# Mutating a nanobody against Photobacterium AhpD

The binder covers a mostly helical surface of Photobacterium alkyl hydroperoxide reductase AhpD, together with neighbouring loops. Hydrophobic side chains there lie among polar and charged ones.

Target sequence: MSVIDDQIALLSSLLTKQTDLTNDNLVYATWAAALNSQSKYVVENISKQIKRPDVDTLQDIEYAISRMGVTNPYFIARQFVDIKQGGSLNSLHFQPLHALNIKNETAYHYACVVVSLMNGGHMCLASHVNSLLERNETEQSIDAAMRLAAVCCSLSKRTFIDDILNNNH

Starting nanobody: QVQLVESGGGLVQPGGSLRLSCAASRSLNLFIEGGWYRQAPGKERESVASHYILGFIKYADSVKGRFTISRDNAKNTVYLQMNSLKPEDTAVYYCTTFLLDTEEESWGQGTQVTVSS

Predicted starting complex, target first:
């Protein structure tokens, strides 16, 4: 029994057995988690079970990672500081989402949930969860995406841990 | 894609009260940040009050204790209760939001508040 058997089982169950998070929503959530983890170990495990998506889908996922990388820390910080500049959010230079030609907006929000959870971006996490609920996505599907993000956070540590603890001579 | 319509402005004597309303075309729970700004003639816009999706609220020092944000989620409406009004509160008041769903900022067209004897 490996110390990560439970995490491998959770990941496998989320990718192949659960029926709440499916189709593009599963693909976006899974590949957003893999790429945001910055872990070849996670990417390799996911690649075996979920085919690498096409270029347009990957572009949507890259938008989710890139944009949440800015908004996750920025909106957390705004809650804690008392400055008057930037209160209207005009300084982020973001184009509106509809100008990006997002292929699948609901699935994009799942990617944003996953990325925000992994980055600790709790304000953005709440916003994207609420967007999914307004789009009639189920709590079961959203929770599956959050568990997927959490297990990928856990597994992302394996390359470094294995490198440090690897005593091959 | 979010439309914001302010109302409730008007003329009031010093010490009076007004309640401003901001009706939104989308659920208030989608707004990661929103708030109220005001602009007096010949001055820059200034933040009056901000609200955040996780419930934190900030007020400008000049209005603390006099102004209160509240909301009605069923009506998608945010309110600014303004008490103990002073002539220096005279301005056009704007509501704003950042809708992370569409990644865009929206502003209302404004409502005039005039405090004079």
């Amino acid at each position: 029994m490996s110390v990560i058997d439970d995490q491998i089982a959770l990941l496998s169950s989320l990718l192949t057995k659960q029926t709440d998070l499916t189709n593009d929503n599963l693909v976006y959530a899974t590949w957003a988690a893999a790429l945001n983890s910055q872990s070849k170990y996670v990417v390799e495990n996911i690649s075996k079970q979920i085919k690498r998506p096409d270029v347009d889908t990957l572009q949507d996922i890259e938008y989710a990672i890139s944009r949440m990388g800015v908004t996750n820390p920025y909106f957390i910080a705004r809650q804690f500081v008392d400055i008057k500049q930037g209160g209207s959010l005009n300084s982020l230079h973001f184009q509106p989402l509809h100008a990006l030609n997002i292929k699948n907006e609901t699935a994009y929000h799942y990617a944003c949930v996953v990325v925000s959870l992994m980055n600790g971006g709790h304000m953005c996490l709440a916003s994207h969860v609420n967007s999914l609920l307004e789009r009639n996505e189920t709590e079961q599907s959203i929770d599956a995406a959050m568990r997927l993000a959490a297990v990928c956070c856990s597994l992302s540590k394996r390359t470094f841990i294995d490198d440090i603890l690897n005593n091959n001579h | 894609q979010v439309q914001l319509v302010e109302s409730g402005g008007g003329l009031v004597q010093p010490g009076g009260s007004l309640r401003l309303s901001c009706a939104a075309s989308r659920s208030l729970n989608l707004f990661i940040e929103g708030g109220w700004y005001r602009q007096a003639p010949g001055k820059e816009r200034e933040s009056v009050a901000s609200h955040y999706i996780l419930g934190f609220i900030k007020y400008a020092d000049s209005v603390k204790g006099r102004f209160t944000i509240s909301r009605d989620n069923a009506k998608n409406t945010v309110y600014l209760q303004m008490n103990s009004l002073k002539p220096e509160d005279t301005a056009v008041y704007y509501c704003t939001t950042f809708l992370l769903d569409t990644e865009e900022e929206s502003w209302g067209q404004g409502t005039q508040v005039t405090v004079s004897s």

All structures and changes in binding here come from computation, not experiment. Numbering runs sequentially along each chain rather than following an antibody scheme. Each mutant is built on, and compared with, the incumbent: the best binder so far.

## L30G and E104Q

Problem: The binder's Leu30 (CDR1) packs against target Asn130, Ser131 and Glu134, and its Glu104 (CDR3) against Pro96. Is predicted binding impaired by L30G with E104Q?

Solution: Yes, severely. No reliable pose emerges. Glycine may loosen CDR1, but the two effects cannot be separated.

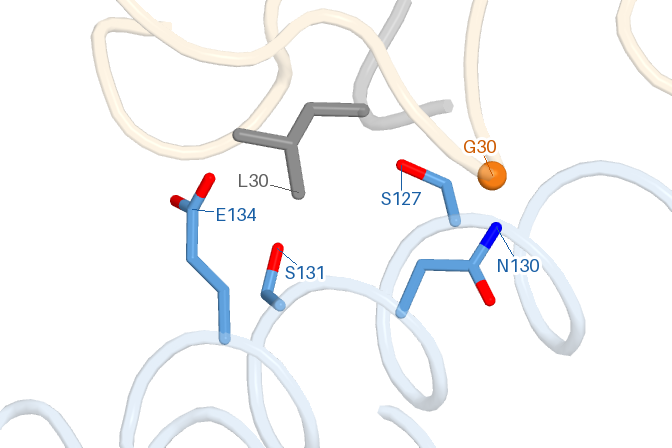
L30G overlaid on the incumbent's pose near Ser127, Asn130, Ser131 and Glu134, with the old side chain gray, the new orange and target residues blue. Dashes in these pictures mark polar contacts in a single prediction; a bond that most other predictions lack is treated as absent in the text.

## L30N, L100H and E103Q

Problem: Leu30 borders target Ser131. In CDR3, Leu100 lies against target Cys124, Ser127 and His128, while Glu103 pairs with Arg67. Explain what these mutations do to modelled binding.

Solution: They leave it about unchanged, and the incumbent stays. Binder Asn30 and His100 hydrogen-bond to target Ser131 and His128, respectively, while Gln103 moves to target Phe94 and Pro96. The new bonds may offset lost salt bridges.

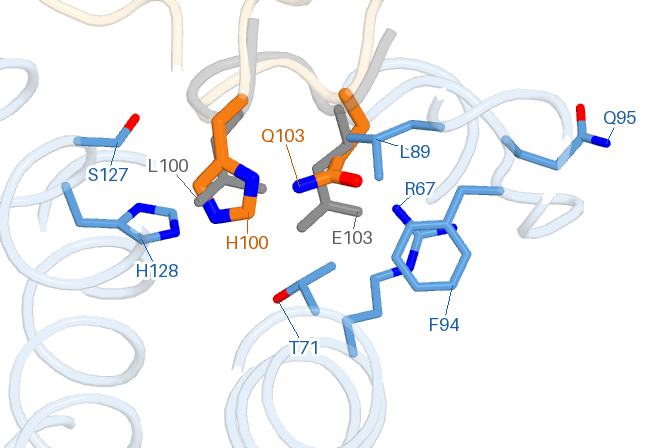
E103Q and L100H near target Arg67, Thr71, Phe94 and His128.

## R26N and T102L

Problem: Arg26 (CDR1) forms a salt bridge with target Glu134, and Thr102 (CDR3) bonds backbone to backbone with target Leu97. Should we expect R26N with T102L to leave binding intact?

Solution: No, the prediction is far worse, with no dependable pose. A backbone bond needs no particular side chain, but leucine might distort the loop that presents it.

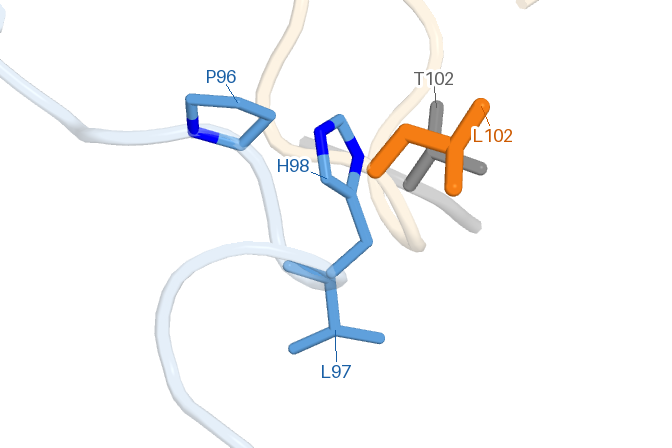
T102L overlaid on the incumbent's pose near target Pro96, Leu97 and His98.

## D101A and E103L

Problem: Asp101 (CDR3) bonds to target Ser131 and Arg135 but sits near the like-charged Glu134. Glu103 engages target Arg67 and Tyr108. What is the net predicted effect of D101A with E103L?

Solution: A large loss. The pose is uncertain, so contacts cannot show which mutation is responsible.

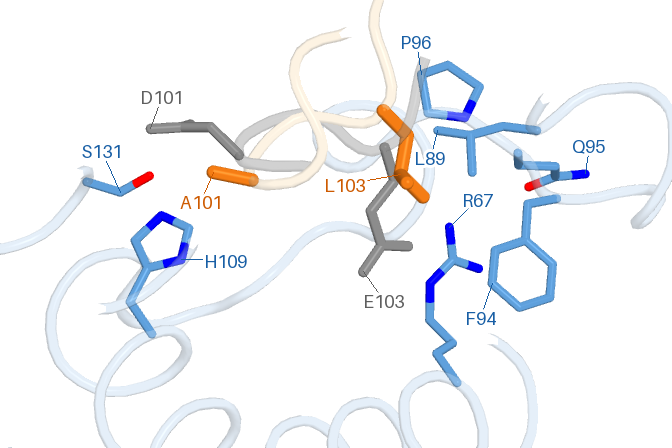
E103L and D101A near target Arg67, Phe94, His109 and Ser131.

## L30K, D101N and E103I

Problem: Leu30 and Asp101 both touch target Ser131, and Glu103 pairs with target Arg67. Do these replacements weaken or strengthen the modelled grip?

Solution: They weaken it greatly, and the model settles on no convincing pose. The cause remains unresolved.

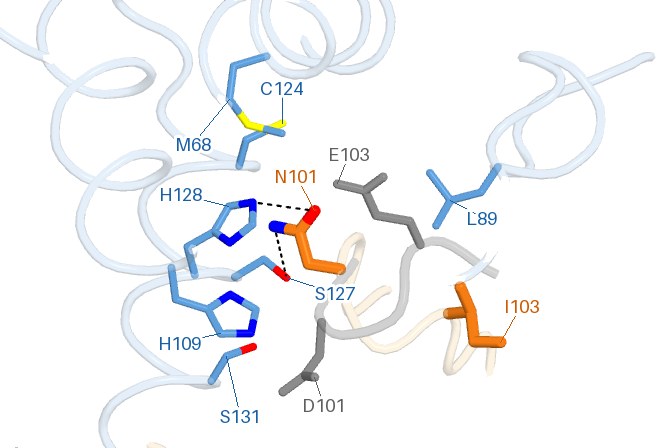
D101N and E103I near target Met68, Leu89, His109 and Ser131.

## L100I and D101N

Problem: Leu100 rests on target Cys124, Ser127 and His128, and Asp101 pairs with target Arg135. Does L100I with D101N cost any predicted binding?

Solution: Yes, binding is lost, and the pose is unreliable. Isoleucine branches close to the backbone and may fit poorly, though D101N could also contribute.

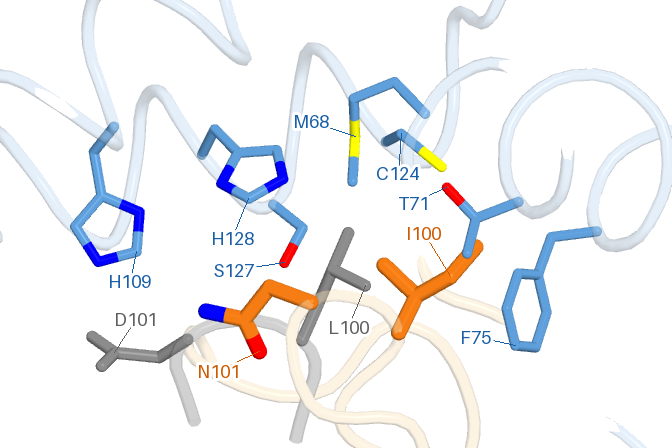
D101N and L100I overlaid on the incumbent's pose near target Thr71, Ser127 and His128.

## E33I, L100E and D101A

Problem: Glu33 (CDR1) touches target Phe75 and pairs with Arg78. Leu100 lies against target His128, and Asp101 bonds to target Ser131. Is predicted binding impaired by these mutations?

Solution: No, it is enhanced, and this mutant becomes the incumbent. Binder Glu100 hydrogen-bonds to target Thr71, Ser127 and His128, probably suiting that polar pocket better than leucine. Ile33 keeps the contact with target Phe75, while Ala101 only grazes the target and removes a charge near Glu134. Binder Lys58 gains a salt bridge to target Asp82.

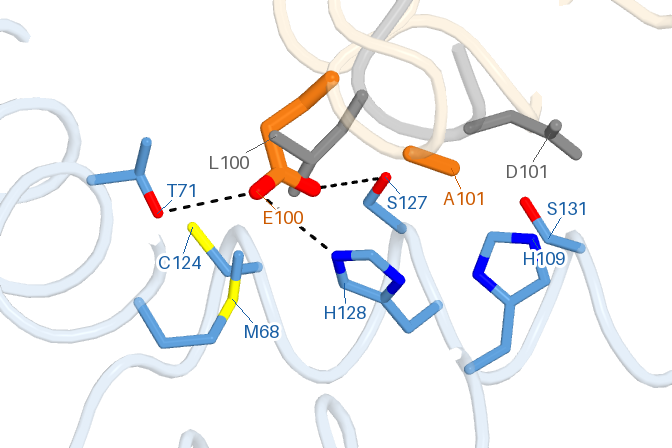
L100E and D101A near target Thr71, Ser127, His128 and Ser131.

## F98E and L99M

Problem: In CDR3, Phe98 packs against target Phe75 and Leu89, while Leu99 has no consistent partner. Explain what F98E with L99M does to modelled binding.

Solution: It enhances binding greatly, giving a new incumbent. Binder Glu98 pairs with target Arg78 and hydrogen-bonds to the Leu89 backbone, although Lys58 loses its salt bridge. Met99 hardly reaches the target. The gain plausibly comes from giving Arg78 an acidic partner again, but neither mutation is tested alone.

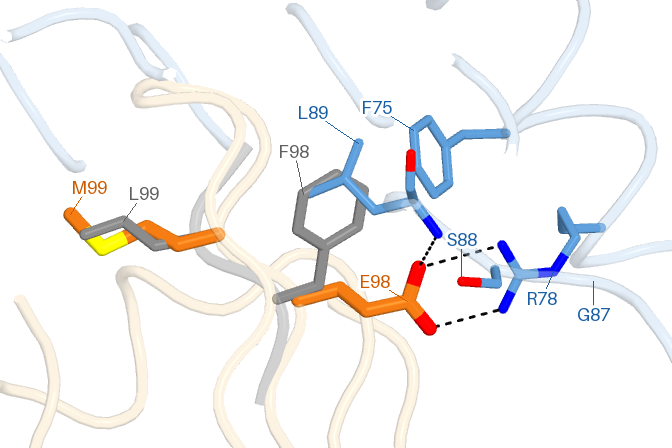
F98E and L99M near target Phe75, Arg78 and Leu89.

## K58F and E105Y

Problem: Lys58 (CDR2) hydrogen-bonds to the backbone of target Gln79. Glu105 (CDR3) bonds to target Ser88 and the backbone of Leu89 and Asn90. Should we expect K58F with E105Y to change binding?

Solution: Yes, the prediction is much worse, with no trustworthy pose. Bulky rings are probably poor substitutes for charged tips that bond to exposed backbone.

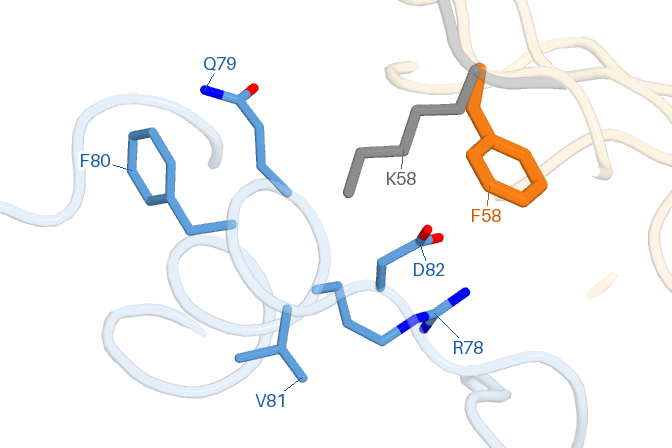
K58F overlaid on the incumbent's pose near target Arg78, Gln79 and Asp82.

## I32L, F56T and E98F

Problem: Ile32 (CDR1) touches target Phe75, Met123 and Cys124. Phe56 (CDR2) rests on target Gln79, and Glu98 pairs with target Arg78. What is the net predicted effect of these mutations?

Solution: A net loss. Binder Phe98 returns to target Phe75 but gives up the salt bridge and backbone bond. Leu32 no longer reaches target Cys124, while Thr56 still touches Gln79. This supports glutamate at 98 without isolating it.

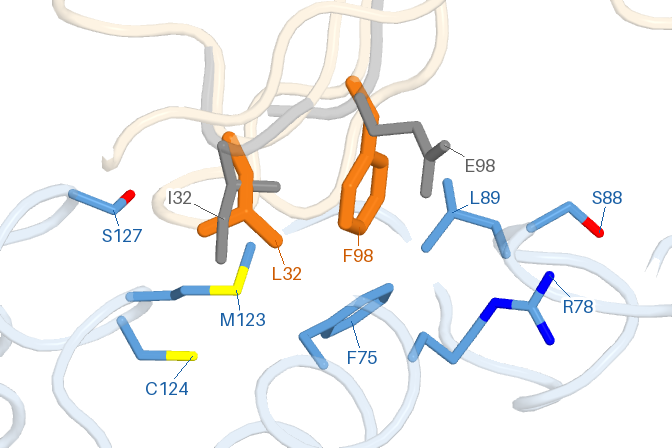
I32L and E98F near target Phe75, Arg78, Leu89 and Met123.

## I53R, K58Y and E98I

Problem: Ile53 (CDR2) packs against target Met123, Ala126 and Ser127. Lys58 bonds to the target's Gln79 backbone, and Glu98 to its Arg78. Do these replacements weaken or strengthen the modelled grip?

Solution: They weaken it sharply, leaving the pose undetermined. Plausibly, arginine suits the largely nonpolar patch poorly, and two useful charges disappear.

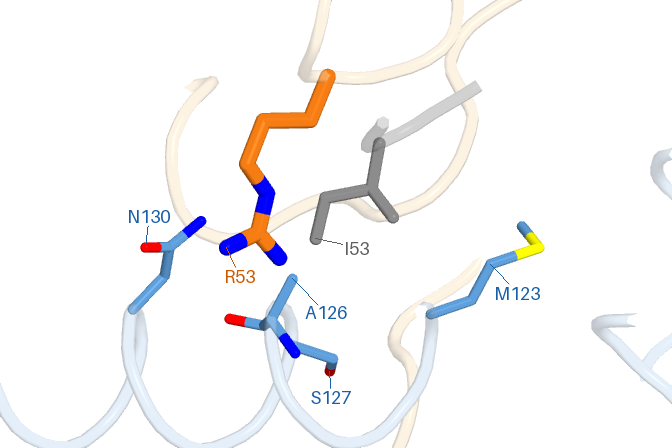
I53R overlaid on the incumbent's pose near target Met123, Ala126 and Ser127.

## R26K and E103M

Problem: Arg26 pairs with target Glu134, while Glu103 now just rests on target Phe94. Does R26K with E103M cost any predicted binding?

Solution: No, it gains binding, and this mutant takes over as incumbent. Binder Met103 packs against target Arg67, Thr71 and Phe94, while Lys26 makes no lasting contact. Lys58 regains its bridge to target Asp82. Methionine's flexible, unbranched chain may fit better than leucine or isoleucine, though those were tried alongside other mutations.

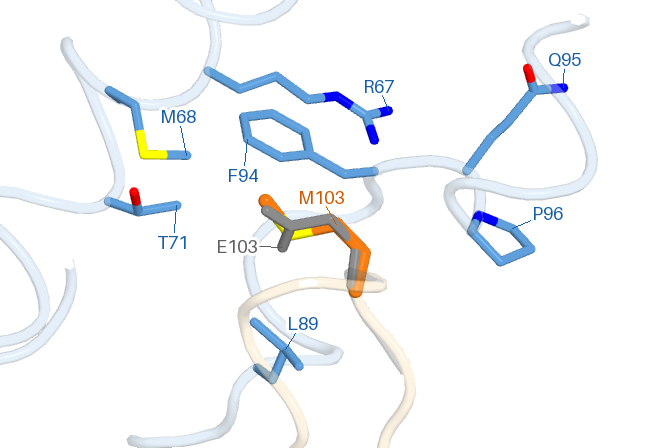
E103M near target Arg67, Thr71 and Phe94.

## S27F, L30Y and L54S

Problem: In CDR1, Ser27 brushes target Glu134 and Leu30 packs against it. Leu54 (CDR2) covers target His122, Met123 and Ala126. Is predicted binding impaired by these mutations?

Solution: Yes, it is impaired. Binder Tyr30 adds packing and a hydrogen bond to target Glu134, but Phe27 finds no stable partner. Ser54 trades its packing for a bond to target Gln79, and that lost hydrophobic cover may outweigh the gains.

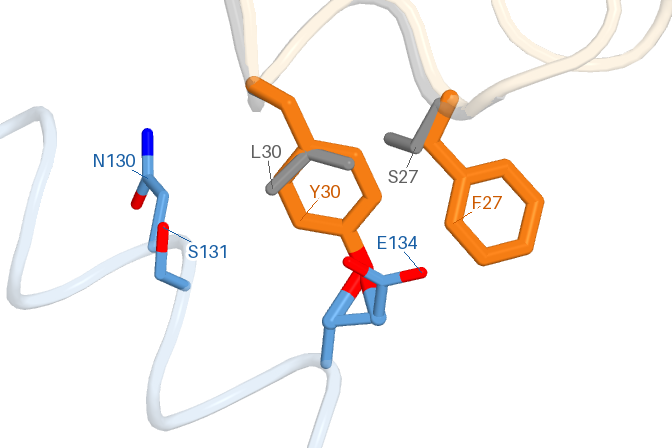
L30Y and S27F near target Asn130, Ser131 and Glu134.

## E100L, A101E and T102D

Problem: Glu100 bonds to target Thr71, Ser127 and His128. The backbones of binder Ala101 and Thr102 bond to target Ser127 and Leu97, respectively. Explain what these mutations do to modelled binding.

Solution: They impair it severely, and no credible pose remains. Leucine cannot make glutamate's side-chain bonds, and the new acids may unsettle the loop.

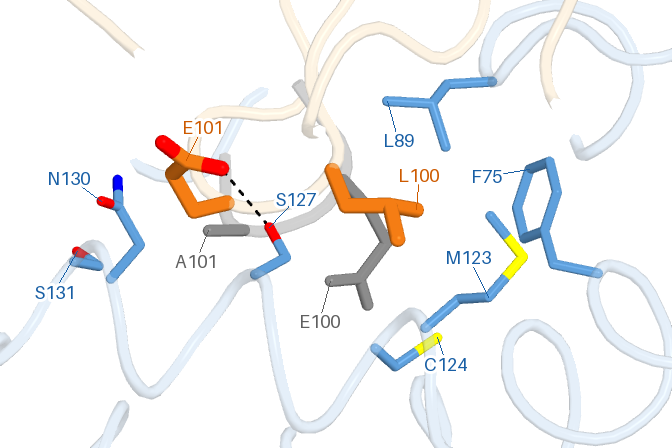
E100L and A101E near target Phe75, Cys124, Ser127 and Ser131.

## I33Q and K58Q

Problem: Ile33 packs against target Phe75 and Arg78. Lys58 bonds to the target backbone at Arg78 and Gln79 and pairs with Asp82. Should we expect I33Q with K58Q to leave binding intact?

Solution: No, the prediction is far worse. Both glutamines only skim the target, and binder Tyr52 loses its bond to the target's Arg78 backbone. Glutamine apparently cannot stand in for isoleucine's packing, lysine's charge, or both.

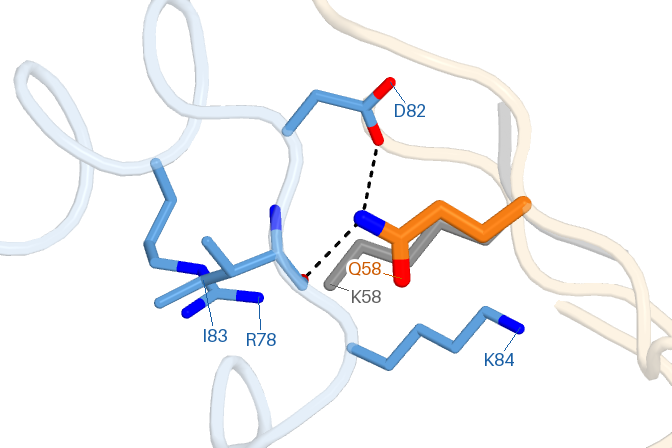
K58Q near target Arg78, Asp82 and Ile83, with the incumbent overlaid on the mutant's pose.

## What this target wants

The best design carries R26K, E33I, F98E, L99M, L100E, D101A and E103M. It has a confidently modelled interface and is predicted to bind far better than the starting nanobody.

Final sequence: QVQLVESGGGLVQPGGSLRLSCAASKSLNLFIIGGWYRQAPGKERESVASHYILGFIKYADSVKGRFTISRDNAKNTVYLQMNSLKPEDTAVYYCTTEMEATMEESWGQGTQVTVSS

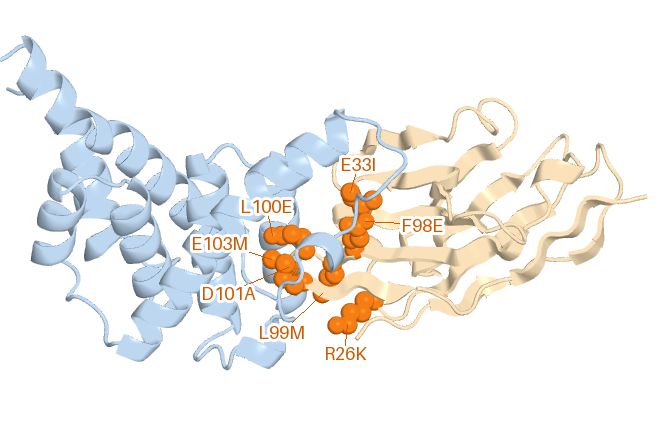
The final complex, with the target pale blue, the binder pale orange and side chains that differ from the start as orange spheres.

Because mutations come in groups, individual preferences are inferences. The predictions favor hydrophobic binder residues at 32, 33, 53 and 54 over the target's Phe75 and Met123 region, and methionine at 103 beside target Phe94.

They also favor well-placed charges: binder Glu98 for target Arg78, Glu100 for the pocket of target Thr71, Ser127 and His128, and Lys58 for target Asp82 and the nearby backbone. Binder Ala101, Thr102 and Glu105 complete CDR3's hold through hydrogen bonds involving backbone.

The predictions argue against replacing Lys58 with a neutral residue, removing the acids at 98 and 100, or making 53 and 54 polar. A salt bridge is not automatically worth keeping, since the final design does without the original ones at 26, 33, 101 and 103.